# Side-chain changes in a minibinder against a barstar domain protein

The target was a barstar (barnase inhibitor) domain-containing protein from Eubacteriales.

Target sequence: MKIGREELEDLKEGLEKLTHFIRVMEGVKLPDFYRYFDAMKNNINIFFYAGCEDIEDFFPILERDWKASHTMFIGVQNYDLRREHPDIDPTVCLYFARLLADVGKYFERGNVEFAKEY

Starting minibinder: MVSEEAREILKEILKKLWKDGPDNEDVYEEAKKRVKKLKEEYGKDDDLKNIIKNLEEEIKNLEER

The two are predicted to dock like this:
Amino acid sequence: MKIGREELEDLKEGLEKLTHFIRVMEGVKLPDFYRYFDAMKNNINIFFYAGCEDIEDFFPILERDWKASHTMFIGVQNYDLRREHPDIDPTVCLYFARLLADVGKYFERGNVEFAKEY
Amino acid sequence: MVSEEAREILKEILKKLWKDGPDNEDVYEEAKKRVKKLKEEYGKDDDLKNIIKNLEEEIKNLEER
């Protein structure tokens, strides 16, 4: 997958939806991994505001946060919506899985290349 | 015009921070100094205020990681 400005915009939108979903579900007791998704979103905003062009130099910062959000025991992979919200509609669980997949696809090993921007 | 000059300064801070920061703690201290100067010179720009605030928070986060 090649990562250019359009892909970063899509990634930011995915992070916005993901962070919003978690805030709606958990309220003031946000899980620890939320801070990494929030940091990723904010860093993309800063990248665009400053007019940065070197995605290759920037993207590792996002990868580090994504990896940190998947830390064993306390990471997002241990977050079970049905355990936290026993009466939840299964379609909400599917939506959350989609939100995670829409963000995670940019961090899959062996599939990321960076577009040169002129 | 304040935005273009401030954006160029911000871009230079970020390039150094993101490229060299993970391996060199001195980069974080230099970034803090440059952000403080940027804030003093352009701190009344409402758009830039939020960006600076988020950048100050990110520098703290990078230092802690």

All structures and binding effects were computed rather than measured, and could be mistaken.

## 1. R7K and L14A

Per the model, R7K with L14A probably enhanced recognition of the target. In the binder's first helix, K7 still lay against target Y49 but lacked arginine's hydrogen bond to its backbone. L14 had contacted target I46 and C52, whereas A14 only grazed I46. Meanwhile, binder W18 gained contact with target I46 and a hydrogen bond to target N43. The smaller alanine may have let tryptophan settle in, though neither change was tested alone. Both were carried forward.

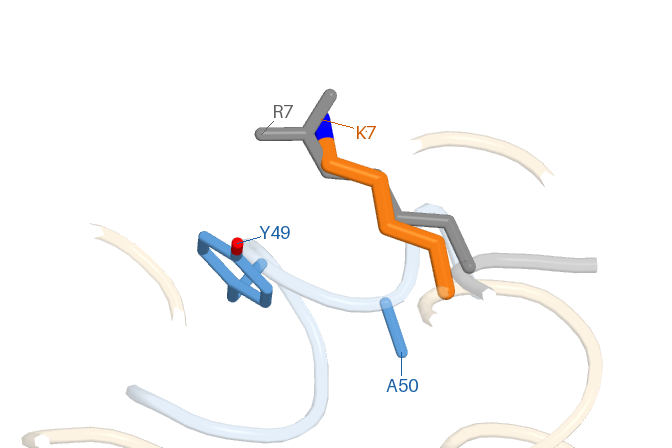
R7K beside target Y49 and A50, with the old side chain gray, the new one orange and target residues blue. These views use one predicted model apiece and draw its polar contacts as dashes; the text follows the consensus of the predictions, so the two can differ.

## 2. K11M and W18T

Consider K11M with W18T, which greatly worsened predicted binding. In helix 1, K11 had hydrogen-bonded to the backbone of target G51, while W18 had bonded to target N43 and nestled against I46, F47, C52, F58 and I61. The mutant could not be placed reliably on the target. Methionine lacks lysine's amino group, and threonine seems too small for that hydrophobic patch, so either could have contributed. Neither was kept.

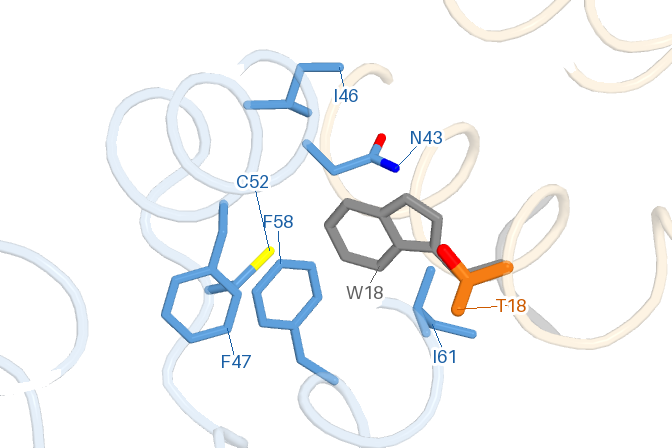
W18T laid onto the earlier pose, with target N43, I46, F47, C52, F58 and I61.

## 3. V2S

The change under evaluation was V2S, and it gave a far tighter predicted binder than the running best. Neither valine nor serine made lasting target contact from this N-terminal loop. Elsewhere, binder K7 moved from target Y49 to A50, and binder I51 also reached A50. Target Y49 gained binder N50 as a partner while losing L10 and D47. These rearrangements did not readily explain so large a gain. V2S was carried forward.

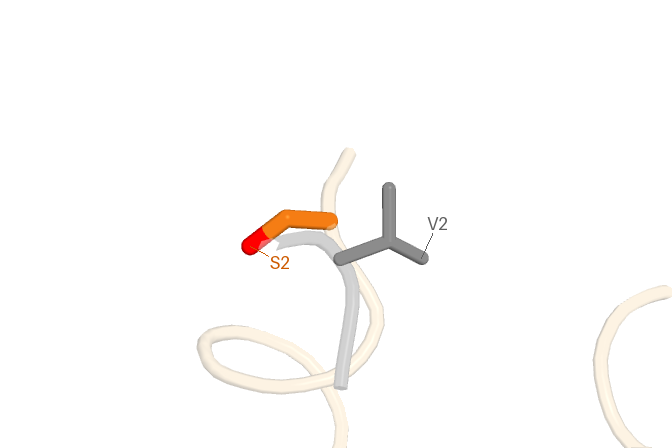
V2S, with the old binder laid onto the new pose and no target residue near enough to draw.

## 4. K7Y and E58D

Per the model, K7Y with E58D probably impaired recognition. Y7 lost lysine's contact with target A50. In helix 3, E58 had hydrogen-bonded to target N43, but D58 lay against target N42 and I46 in an altered binding position. Aspartate, one carbon shorter, may have lacked the reach for that bond, although its effect was not isolated. The pair was dropped.

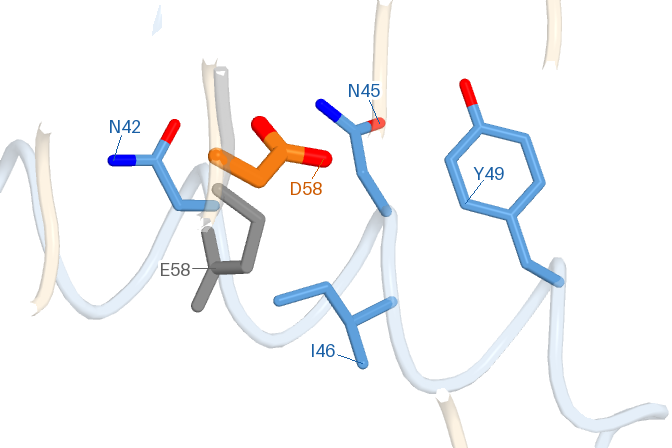
E58D near target N42, N45, I46 and Y49, with the old binder laid onto the new pose.

## 5. I51Q and E58D

Consider I51Q with E58D, which made modelled binding much worse. In helix 3, I51 had rested on target Y49 and A50, while the polar Q51 found no stable partner. D58 again lacked the bond to target N43, and the binder moved. Losing a hydrophobic contact plausibly compounded the missing hydrogen bond. The running best stood.

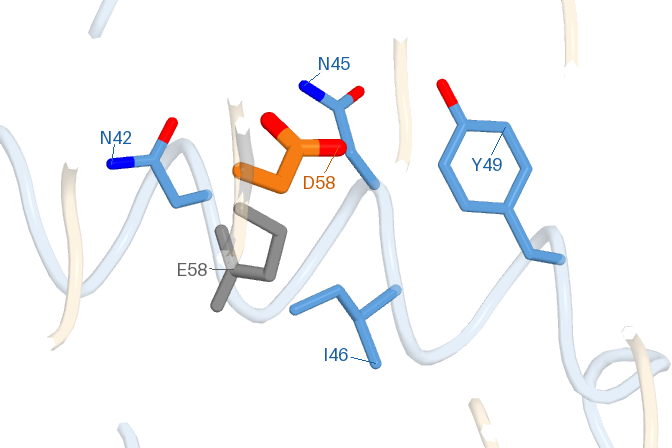
E58D in this mutant's pose, with the old binder overlaid and target N42, N45, I46 and Y49 drawn.

## 6. E57S

With E57S, the resulting binder was predicted to be about as tight as the running best. In helix 3, E57 had touched target N42 while sitting near the similarly negative target D38. Serine removed that charge but only brushed N42, so reduced repulsion may have offset reduced contact. The change was not retained.

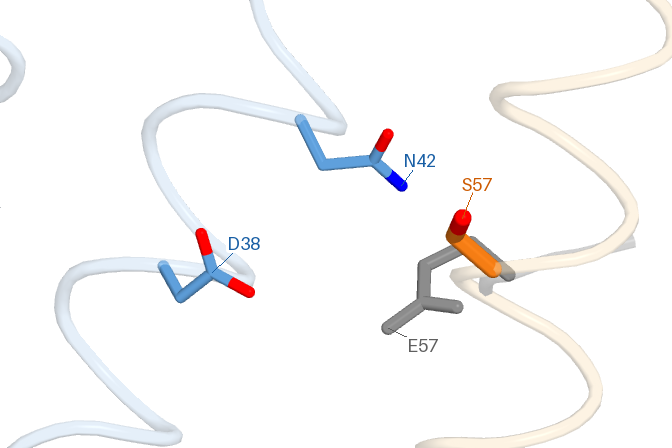
E57S beside target D38 and N42.

## 7. N54Y

Per the model, N54Y probably left recognition intact. This helix 3 position kept its backbone hydrogen bond to target N42 and its contacts with N42 and I46, and the ring also reached target N45 and Y49. There was apparently room for an aromatic group, but covering more surface brought no clear benefit. N54 stayed.

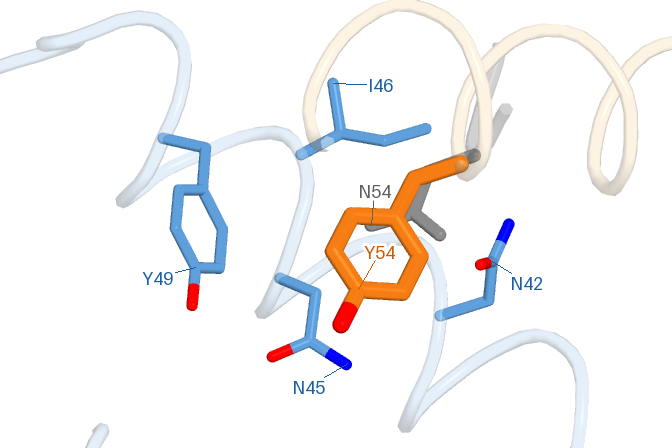
N54Y among target N42, N45, I46 and Y49.

## 8. K7L and W18L

Consider K7L with W18L, which sharply weakened predicted binding. L7 lost touch with target A50. L18 still met target N43, I46, F47 and F58, but no longer reached C52 or I61 and could not hydrogen-bond to N43. This suggested that hydrophobicity alone was insufficient at position 18, though K7L may have shared the blame. Both were discarded.

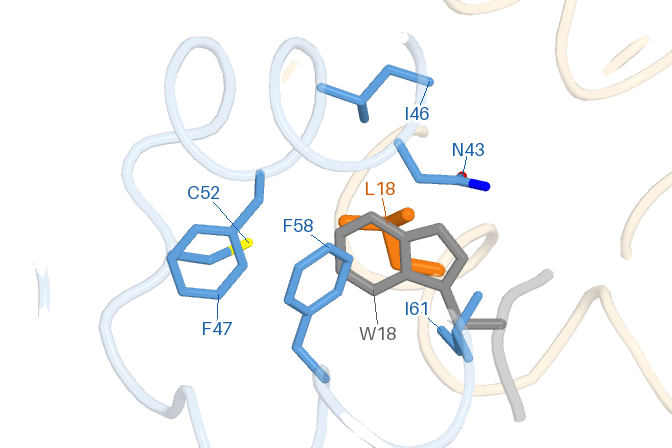
W18L against target N43, I46, F47, C52, F58 and I61.

## 9. W18F and R65Y

Evaluating W18F with R65Y gave a far looser predicted binder than the running best. F18 covered tryptophan's patch, but its ring had no donor for target N43. At the binder's C-terminus, R65 had formed a salt bridge with target D65; Y65 instead hydrogen-bonded to target R23, and the binder was repositioned. Either lost polar link could have mattered, and neither change was kept.

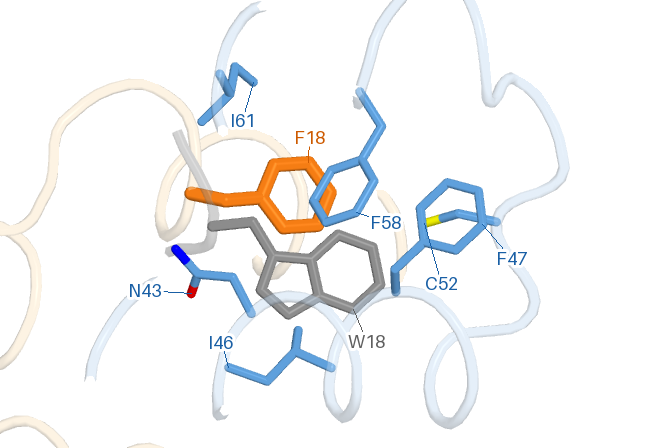
W18F near target N43, I46, F47, C52, F58 and I61, with the old binder laid onto the new pose.

## 10. W18H

Per the model, W18H probably preserved recognition. Histidine lost target C52 but kept the hydrogen bond to target N43 and contact with I46, F47, F58 and I61. Like tryptophan, it offers an aromatic ring bearing an NH. Threonine, leucine and phenylalanine lack that combination, which may explain the contrast, although each had come with a second change. W18 remained in the running best.

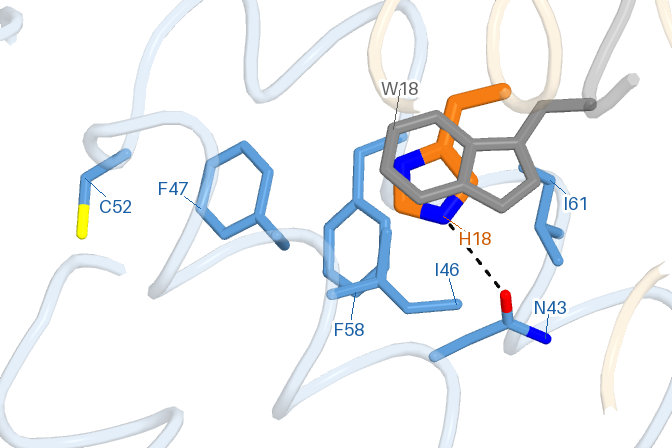
W18H beside target N43, I46, F47, C52, F58 and I61.

## 11. N54R

Consider N54R, which severely worsened computed binding. N54 had sat against target N42 and I46, whereas the mutant yielded no dependable arrangement to inspect. Since tyrosine had fitted here, size alone seemed an unlikely cause; a positive charge may be poorly suited to this partly hydrophobic surface. The change was rejected.

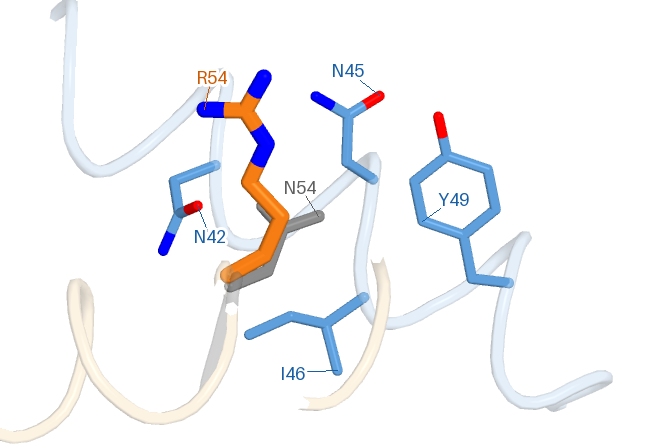
N54R laid onto the earlier pose, with target N42, N45, I46 and Y49.

## 12. N54S and E57T

With N54S and E57T together, the binder was expected to hold about as tightly as the running best. S54 retained the backbone hydrogen bond to target N42, added one from its side chain and still met target I46. T57 kept contact with N42 without placing a negative charge near target D38. Small polar residues appeared acceptable at both positions, but were not adopted.

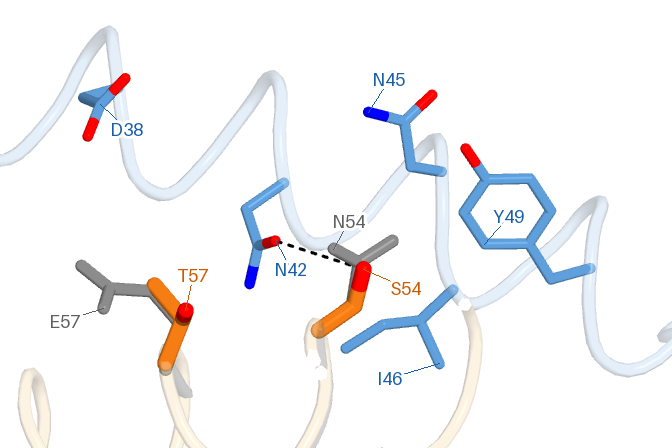
N54S and E57T with target D38, N42, N45, I46 and Y49.

## 13. N50K and L55V

Per the model, N50K with L55V probably impaired recognition severely. In helix 3, N50 had touched target Y49 and L55 had touched target I46. K50 made no persistent contact, and V55 met Y49 instead as the binder settled differently. Valine's shorter reach or lysine's charge might have disturbed the fit; the pair could not distinguish them. Both were dropped.

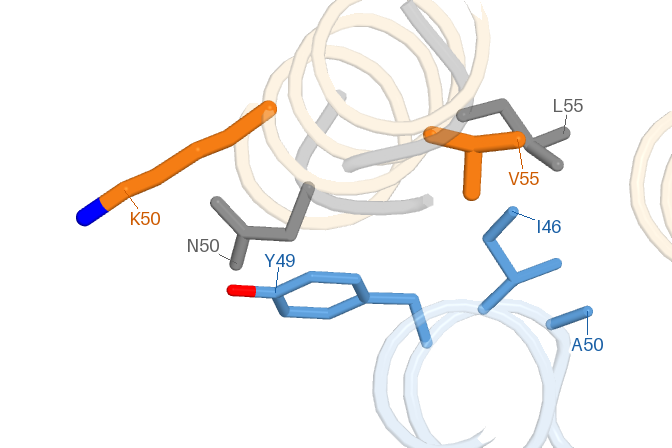
L55V and N50K near target I46, Y49 and A50, with the old binder laid onto the new pose.

## 14. I51L and E58F

Consider I51L with E58F, which improved predicted binding. L51 kept target Y49 and A50 and added I46. F58 gave up glutamate's hydrogen bond to target N43 but lay against both N43 and I46. Binder D23 also gained a salt bridge with target R64. Fuller hydrophobic coverage of I46 was a plausible reason, though neither change could take sole credit. Both were carried forward.

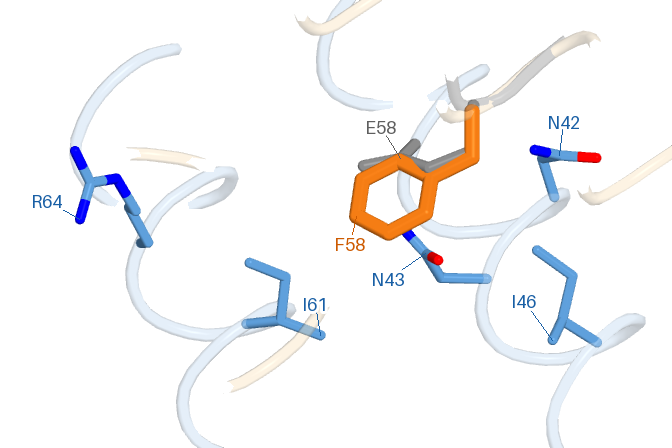
E58F with target N42, N43, I46, I61 and R64.

## 15. D23Q

The change evaluated was D23Q, and predicted binding was about as tight as for the running best. In helix 1, neutral glutamine replaced the salt bridge to target R64 with a glancing contact. That charge pair therefore seemed to contribute little, as is common when water competes for both partners. D23 stayed.

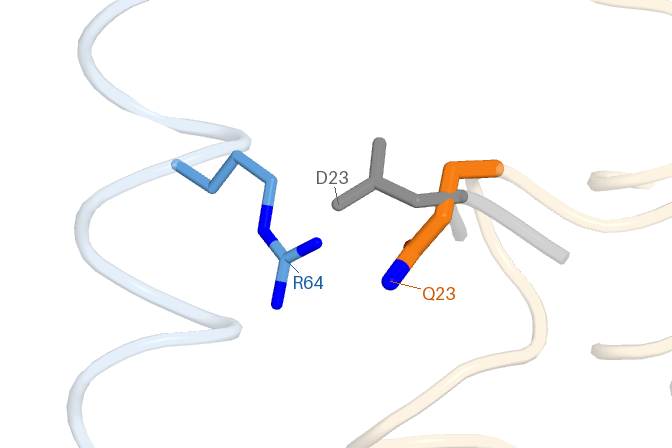
D23Q beside target R64.

## 16. L51D and N54K

Per the model, L51D with N54K probably weakened recognition. D51 hydrogen-bonded to target Y49 but lost I46 and A50, while K54 lost target N42 and I46, keeping only Y49. The binder also changed position. Charged groups were presumably poor partners for the nonpolar I46, consistent with N54R. Neither change was retained.

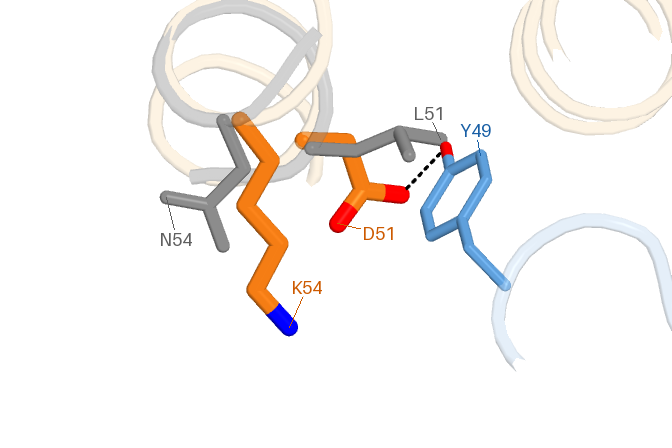
N54K and L51D near target Y49, with the old binder laid onto the new pose.

## 17. D20V

Consider D20V, which greatly worsened modelled binding. In helix 1, D20 had no regular target partner, and valine merely skimmed target R64. Binder P22 and D23 lost their contacts with R64, and binder K11 lost its bond to target G51. The D23 and K11 links had each been lost harmlessly before, so the contacts did not fully explain the drop. D20 was kept.

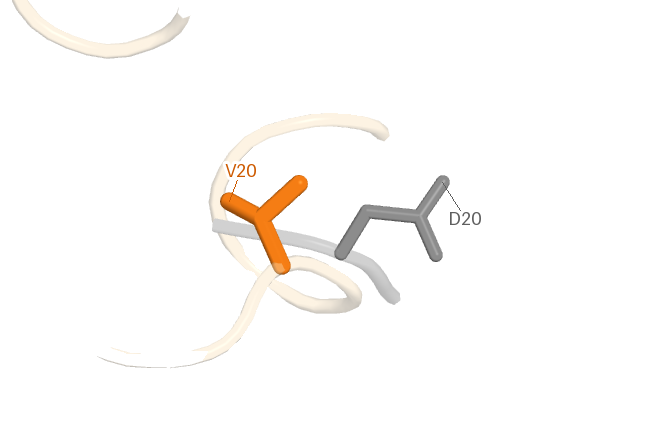
D20V, with no target residue close enough to show.

## 18. L51A

On evaluation, L51A gave a much looser predicted binder than the running best. Leucine had spanned target I46, Y49 and A50, but alanine reached only Y49. The salt bridge from binder D23 to target R64 also disappeared. As a lone change, this was the clearest sign that position 51 needed hydrophobic bulk. L51 stayed.

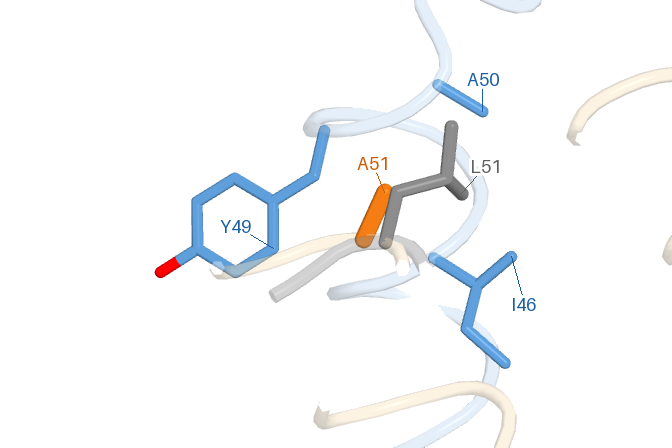
L51A against target I46, Y49 and A50.

## 19. K7M and E57N

Per the model, K7M with E57N probably left recognition unchanged. M7 exchanged contact with target A50 for a faint touch on Y49. N57 hydrogen-bonded to target N42 and removed the negative charge near target D38, while binder K11 lost its bond to target G51. These effects may have been small or offsetting. The pair was not adopted.

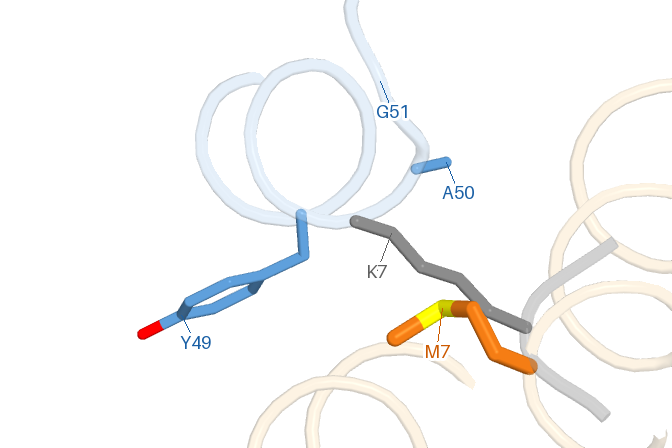
K7M beside target Y49, A50 and G51.

## What the predictions favored

The overall best design was mutant 14, carrying V2S, R7K, L14A, I51L and E58F. It was predicted to bind far better than the start, with a confidently modelled interface.

Final sequence: MSSEEAKEILKEIAKKLWKDGPDNEDVYEEAKKRVKKLKEEYGKDDDLKNLIKNLEEFIKNLEER

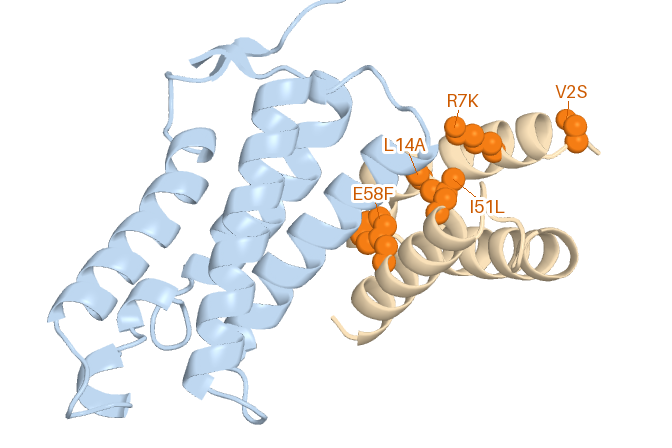
The final complex, with the target pale blue, the binder pale orange and side chains differing from the start as orange spheres.

The predictions favored covering the target's hydrophobic surface from two helices. In helix 1, binder position 18 did best with an aromatic hydrogen-bond donor, tryptophan or histidine, that engaged target N43 while resting on I46, F47, F58 and I61. In helix 3, binder L51, L55 and F58 surrounded target I46, with the strongest evidence for a sizeable nonpolar residue at 51. Binder position 54 accepted neutral asparagine, serine or tyrosine beside target N42.

Binder positions 57 and 23 were more forgiving, and extra contacts did not guarantee improvement. Serine at 2 and aspartate at 20 were strongly preferred over valine despite making no lasting target contact.

The predictions argued against alanine at binder position 51 and arginine at 54. Less certainly, because the changes came in pairs, they disfavored polar residues at 51, lysine at 54, aspartate at 58, N50K with L55V, replacing binder K11 or R65, and losing either the ring or the donor at 18.